# Redesigning a minibinder for a putative gamma-glutamylcyclotransferase

The target is a putative gamma-glutamylcyclotransferase from Aspergillaceae.

Target sequence: MADGNQPSLMVRKFIAASKNPPKLTEKRRAFRKQFYFFYGTLMDPATLARVLQRDRAPDVRPATTVGPRLKLWGEYPARPKGSGNEVIRGVACMIESQEEADRLAAYETEMYAVKGCPIYFDDGEDSGGLTFYWVGDESLLREGTFDLKDWLLRG

Starting binder: MLTREERKEIVYEVADDVFIKRGGEEIPEEIAEVLFMFLSELVEEGKISDEEMIRMVKVLAKAYIDSGGGLEISEDNLSEEDKEFLKEVDKRVQ

The predicted pose of the binder on its target:
Amino acid sequence: MADGNQPSLMVRKFIAASKNPPKLTEKRRAFRKQFYFFYGTLMDPATLARVLQRDRAPDVRPATTVGPRLKLWGEYPARPKGSGNEVIRGVACMIESQEEADRLAAYETEMYAVKGCPIYFDDGEDSGGLTFYWVGDESLLREGTFDLKDWLLRG
Amino acid sequence: MLTREERKEIVYEVADDVFIKRGGEEIPEEIAEVLFMFLSELVEEGKISDEEMIRMVKVLAKAYIDSGGGLEISEDNLSEEDKEFLKEVDKRVQ
């Protein structure tokens, strides 16, 4: 039967307008501060402070994200490409400058890249943010779990 | 009362949050500009408040993503509360 239910006028107008958007001569390229989610060595506040080169300890908040099950590259955790529904425990911290973001990228090396992810803080707040994921050869990854305490004891 | 530039910054920030959480990338700038122009006009005309504008950004961004970037209009993943809010706003903009 013909369905008399239509999307709202606002949705229809917006979708129609978005099919022929204005031409922008200038793209937004300015840095914007964002939460980053960490599930490996950067969960350690001292390590994170050193990498970020902050004057004081960064405000590291316990949180979870959702994604594919983590694997290992050697002793390091690696979020594989793709999607998944696993709850991943970690921490999040606000990254406040392009320089800090660059230092994180250098610490993670070219074997990791940044992507967006949801961040669910333990206090019930949620936010969008960024996280590092593996972009190297998937065959280098193996099953296993990362333990921050074990990592810190070795160093 | 927000200024026009403050509204633009807020629209971009809120839309980015929705896009990053659902799809892992920022909103395309052209689409964010459409959202801003569309909603800022309604605020300037007094048809929605700044708070309602923020809520509309979230709702329209979700609808855009669920519609595959405008390929097929869908409200299927909007909550009952969001749909009711859209109906309320529709009455004001006629």

However plausible they look, the structures and binding effects described here are computed predictions, not measurements.

## M56F, Y64L and D90V

Together, M56F and Y64L in the binder's third helix and D90V in its fourth are expected to reduce affinity. The replacements add an aromatic ring, remove another and swap a charge for a hydrophobic group. Neither design can be placed reliably on the target, so contacts cannot explain the loss. The starting design remains the baseline.

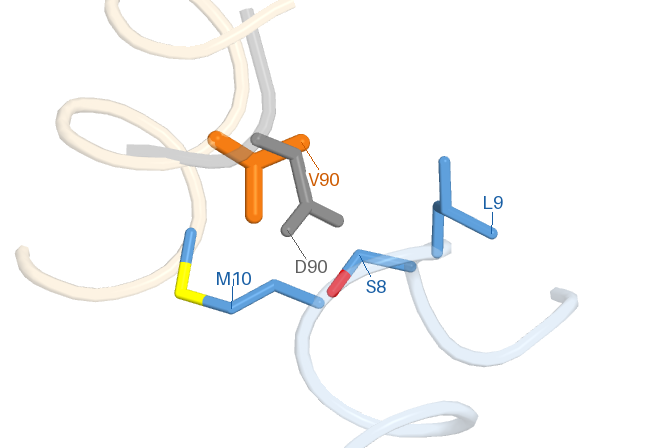
D90V, with the old side chain in gray, the new one in orange, and target residues S8, L9 and M10 in blue. Each close-up shows one of several predicted models, with close polar atoms joined by dashes; the discussion ignores those that don't recur across predictions.

## Y12F, L42F and E75D

No real change in affinity is expected from Y12F in helix 1, L42F in helix 2 and E75D in a loop. These fairly conservative replacements leave the binding geometry uncertain, and none is kept.

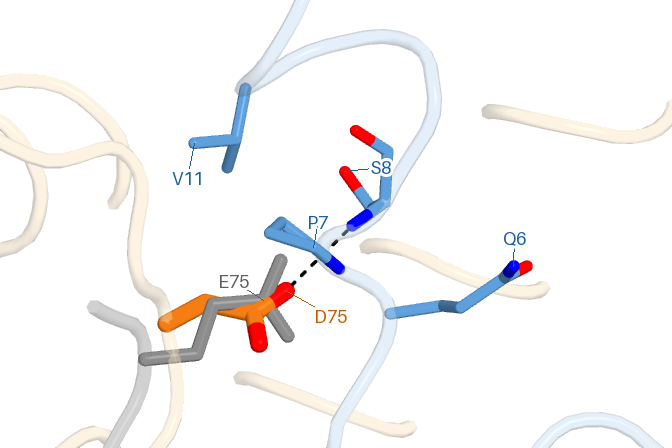
E75D beside target Q6, P7, S8 and V11, with the old binder overlaid on the new pose.

## G24T and E75R

The loop replacements G24T and E75R are expected to leave affinity about where it was. Even with a flexible glycine removed and a charge reversed, the binder's placement is unresolved. The baseline stands.

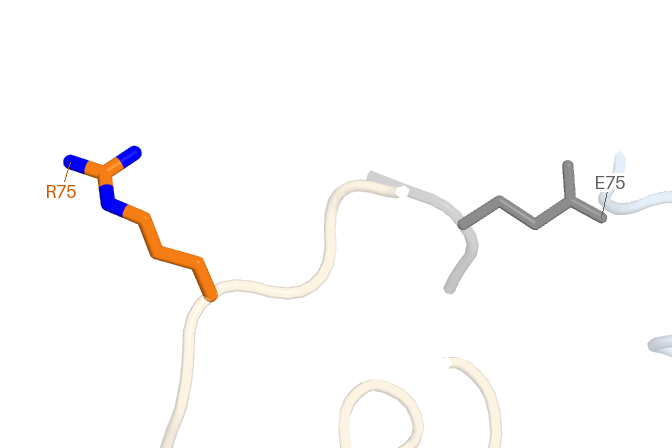
E75R, with the old binder overlaid on the new pose and no target residue near enough to draw.

## E13A and E30Q

With E13A in helix 1 and E30Q in helix 2, predicted affinity is essentially unchanged. Removing these negative charges yields no dependable binding mode, and the mutant is set aside.

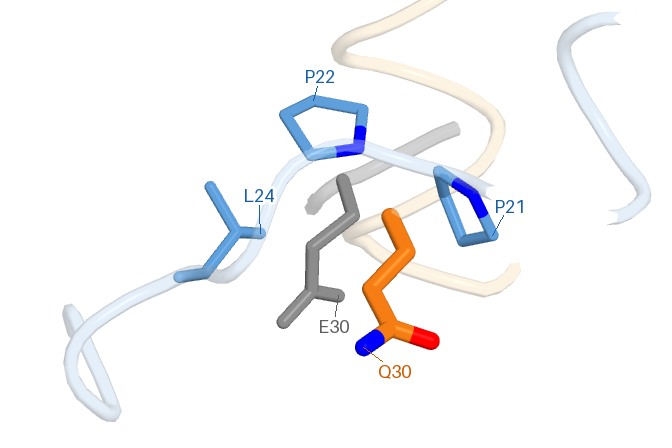
E30Q with target P21, P22 and L24.

## E13L and D16N

Pairing E13L with D16N is expected to make little difference to affinity. Both neutralize acidic residues in helix 1, but the complex is too uncertain to interpret. Neither carries forward.

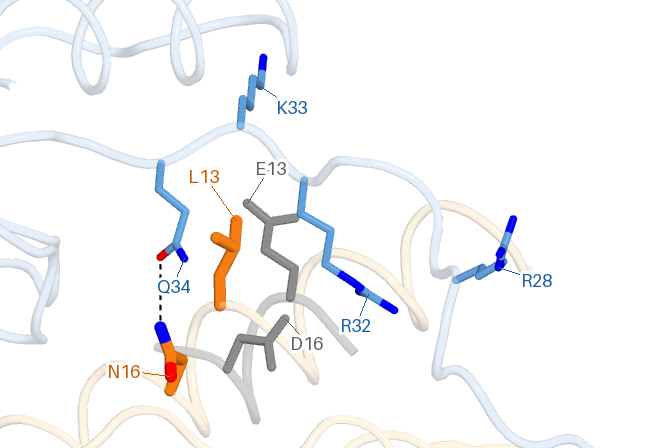
D16N and E13L with target R28, R32, K33 and Q34.

## K8E, G24E and M37L

The combination of K8E, G24E and M37L is expected to enhance affinity, and it becomes the baseline.

The binder now has a credible position on the target. Its loop residue E24 lies against target K115, forms a salt bridge with it, and makes a backbone-to-backbone hydrogen bond with target G116. An acidic side chain complements the lysine on this strand and may help locate the loop. Meanwhile, L37 in helix 2 only grazes target P22, and E8 in helix 1 has no persistent contact. E24 is the most visibly engaged, but this mutant cannot separate the three contributions.

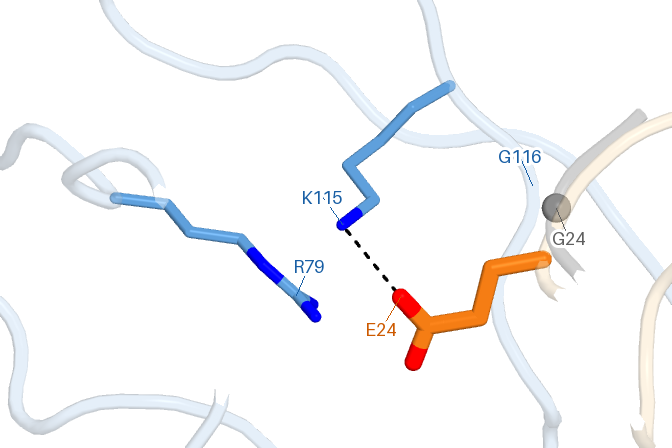
G24E with target R79, K115 and G116.

## I20L

On its own, I20L in helix 1 is expected to enhance affinity greatly, and it joins the baseline.

The old isoleucine rests against target strand residues G116, C117, G128 and G129. Leucine still covers the glycines, reaches target L130 and forms a backbone hydrogen bond with C117. Elsewhere, binder E26 gains a hydrogen bond to target Q34, while binder E29 loses contact with target K27.

Glycines leave the target's backbone exposed, so shape probably matters here. Leucine branches farther from its own backbone than isoleucine does, which may let it settle more comfortably onto the strands.

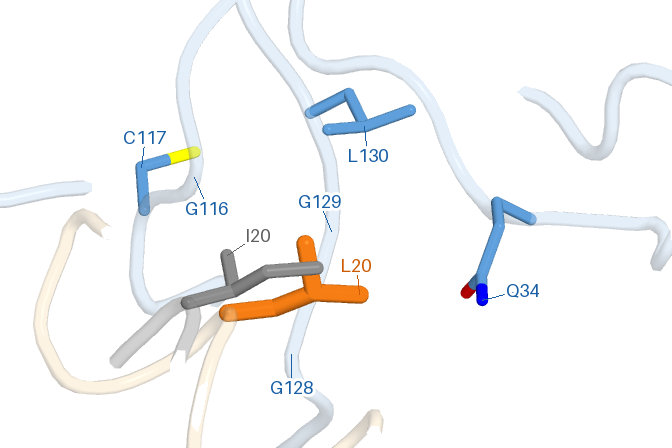
I20L among target Q34, G116, C117, G128, G129 and L130.

## T3S

Affinity is expected to hold steady with T3S. Neither threonine nor serine makes lasting contact with the target from this loop, which probably explains the indifference. The baseline keeps T3.

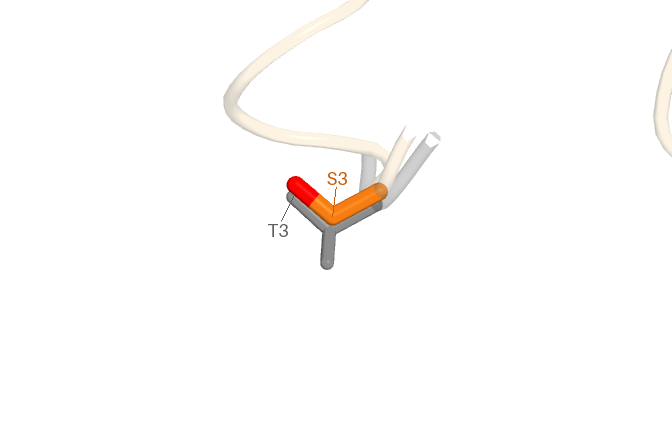
T3S, with no target residue close enough to show.

## L20K and E33P

A mutant carrying L20K in helix 1 and E33P in helix 2 is expected to have reduced affinity, and it is dropped.

K20 retains the backbone bond to target C117 and the packing against G128, G129 and L130, but exchanges contact with G116 for a hydrogen bond to Q34. P33 touches target L24, as the glutamate did. Other contacts shift: target R32 pairs with binder E9 instead of D16, and binder E26 loses its bond to Q34.

Partly burying a charge could be costly, and so could putting proline in a helix. Either or both may be responsible.

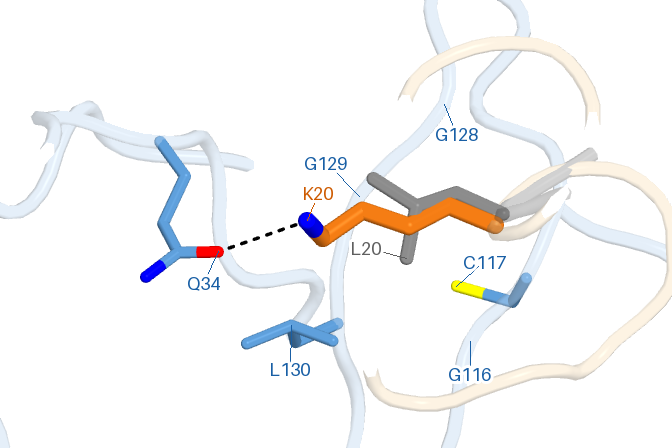
L20K with target Q34, G116, C117 and G128 through L130.

## E24Q and E25L

The neighboring loop replacements E24Q and E25L should have little effect on predicted affinity. Q24 preserves the backbone bond to target G116. In the current baseline, E24 already lacks its earlier salt bridge to K115, so its charge may be dispensable. L25 sits against target V114, which E25 only brushes, but binder L20 loses contact with G116. Neither replacement is retained.

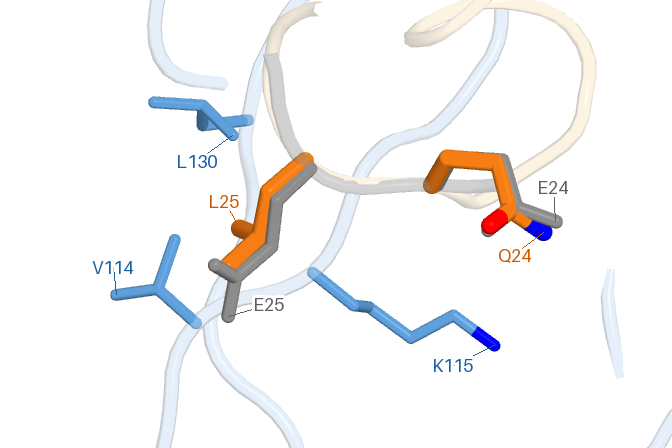
E24Q and E25L with target V114, K115 and L130.

## E26M and F38L

E26M in the loop and F38L in helix 2 are together expected to enhance affinity. Both enter the baseline.

Where E26 hydrogen-bonds to target Q34, methionine lies against both R32 and Q34, whose side chains offer carbon surface despite their polar tips. L38 keeps the phenylalanine's contacts with M10 and F14 on a target helix, giving up K13. New contacts also link binder L20 to target Q34 and binder L60 to target M10, and binder D90 gains a hydrogen bond to target S8.

The smaller leucine may let its neighbors close around the target helix, though the gain could equally come from methionine.

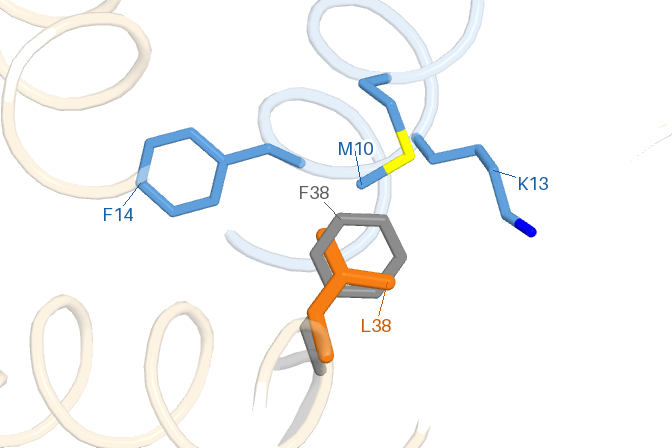
F38L with target M10, K13 and F14.

## K21E

Reversing a helix 1 charge with K21E is expected to reduce affinity. Lysine forms a salt bridge with target D126 and rests against P118, S127 and G128. Glutamate loses both the bridge and the S127 contact, and probably repels the aspartate. This single replacement points to a preference for positive charge here, and K21 stays.

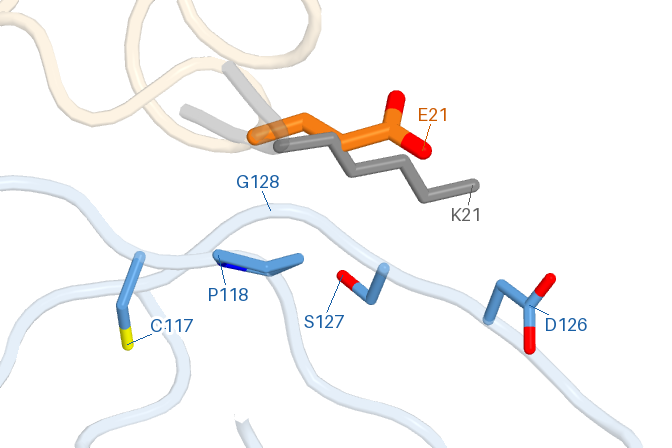
K21E with target C117, P118, D126, S127 and G128.

## I73K

The loop replacement I73K is expected to be roughly neutral for affinity. Isoleucine touches target P7, R12 and I15, whereas lysine finds no stable partner. Binder V89's contact with target M10 and D90's bond to S8 also disappear. However, binder Y64, S67 and L71 pick up target S18, I15 and P7, respectively, which may compensate. The baseline keeps I73.

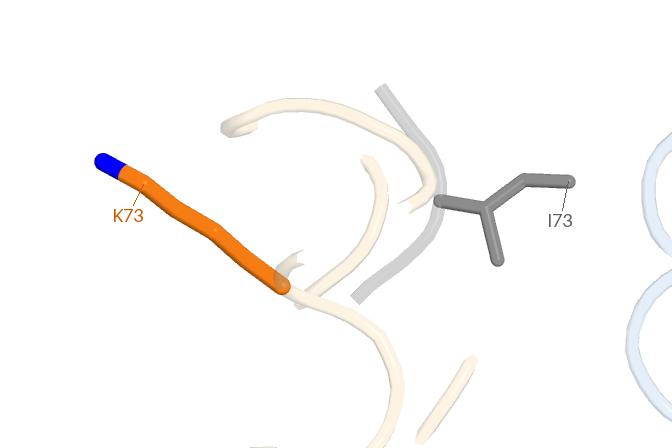
I73K, with the old binder superimposed on the new pose and no target residue within drawing range.

## Y12L

Predicted affinity scarcely moves with Y12L in helix 1. Leucine maintains the tyrosine's packing against target R32 and adds R29. The aromatic ring seems unnecessary, yet the extra contact brings no evident benefit, so Y12 remains.

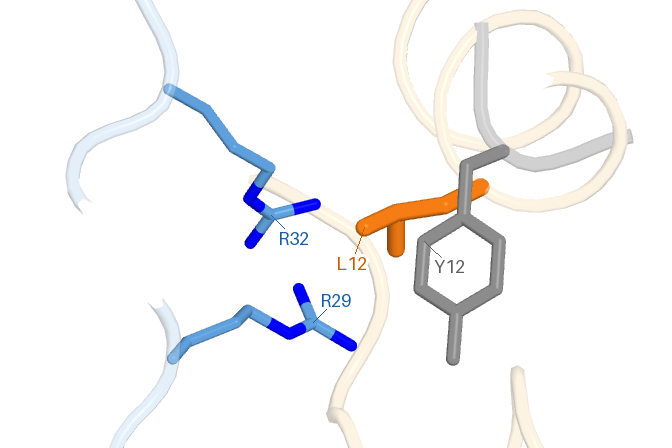
Y12L with target R29 and R32.

## I27K and L86N

Combining I27K in a loop with L86N in helix 4 is expected to reduce affinity sharply, and the baseline is unchanged.

Binder I27 makes a backbone hydrogen bond to target R32, while K27 loses it and merely skims V114. Binder L20 and M26 also come away from target Q34, suggesting that the loop rearranges. In helix 4, L86 contacts target S8 and V11, but polar asparagine keeps only S8. Both sites lose a hydrophobic side chain, and the penalty cannot be assigned to either alone.

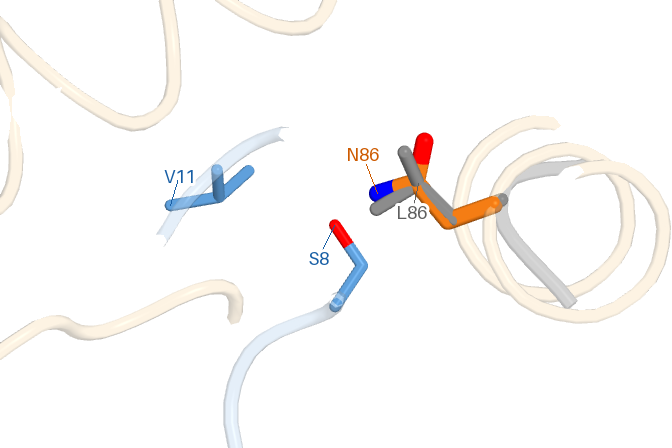
L86N beside target S8 and V11, with the old binder overlaid on the new pose.

## The resulting design

The best design carries K8E, I20L, G24E, E26M, M37L and F38L. Its interface is confidently modelled, and its expected affinity is far higher than that of the starting binder.

Final sequence: MLTREEREEIVYEVADDVFLKRGEEMIPEEIAEVLFLLLSELVEEGKISDEEMIRMVKVLAKAYIDSGGGLEISEDNLSEEDKEFLKEVDKRVQ

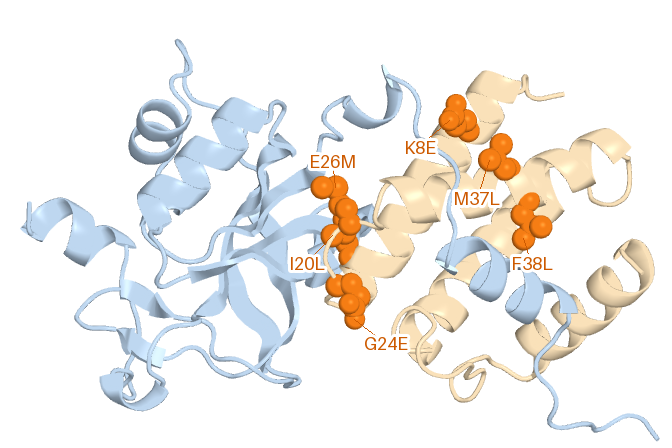
The final complex, with the target in pale blue, the binder in pale orange and the side chains that differ from the start as orange spheres.

## What this target wants

Along the target's strands, the predictions favor leucine at binder position 20, covering G116 and G128 through L130, and lysine at 21, facing D126. Single replacements support both choices. Nearby, the model pairs binder D16 with target R32 and places M26 against R32 and Q34. Binder positions 24 and 27 supply backbone hydrogen bonds, with either glutamate or glutamine apparently serving at 24.

Around target M10, V11 and F14, the predictions favor a hydrophobic surface that includes binder L38, M56, L60, Y64 and L86, edged by hydrogen bonds from D90. The case for each is less direct, resting on modelled contacts and combined replacements. Binder positions 3, 12 and 73 tolerate the alternatives tried.

The predictions argue against a negative charge at 21 or a return to isoleucine at 20. They also disfavor L20K with E33P, the trio of M56F, Y64L and D90V, and especially I27K with L86N.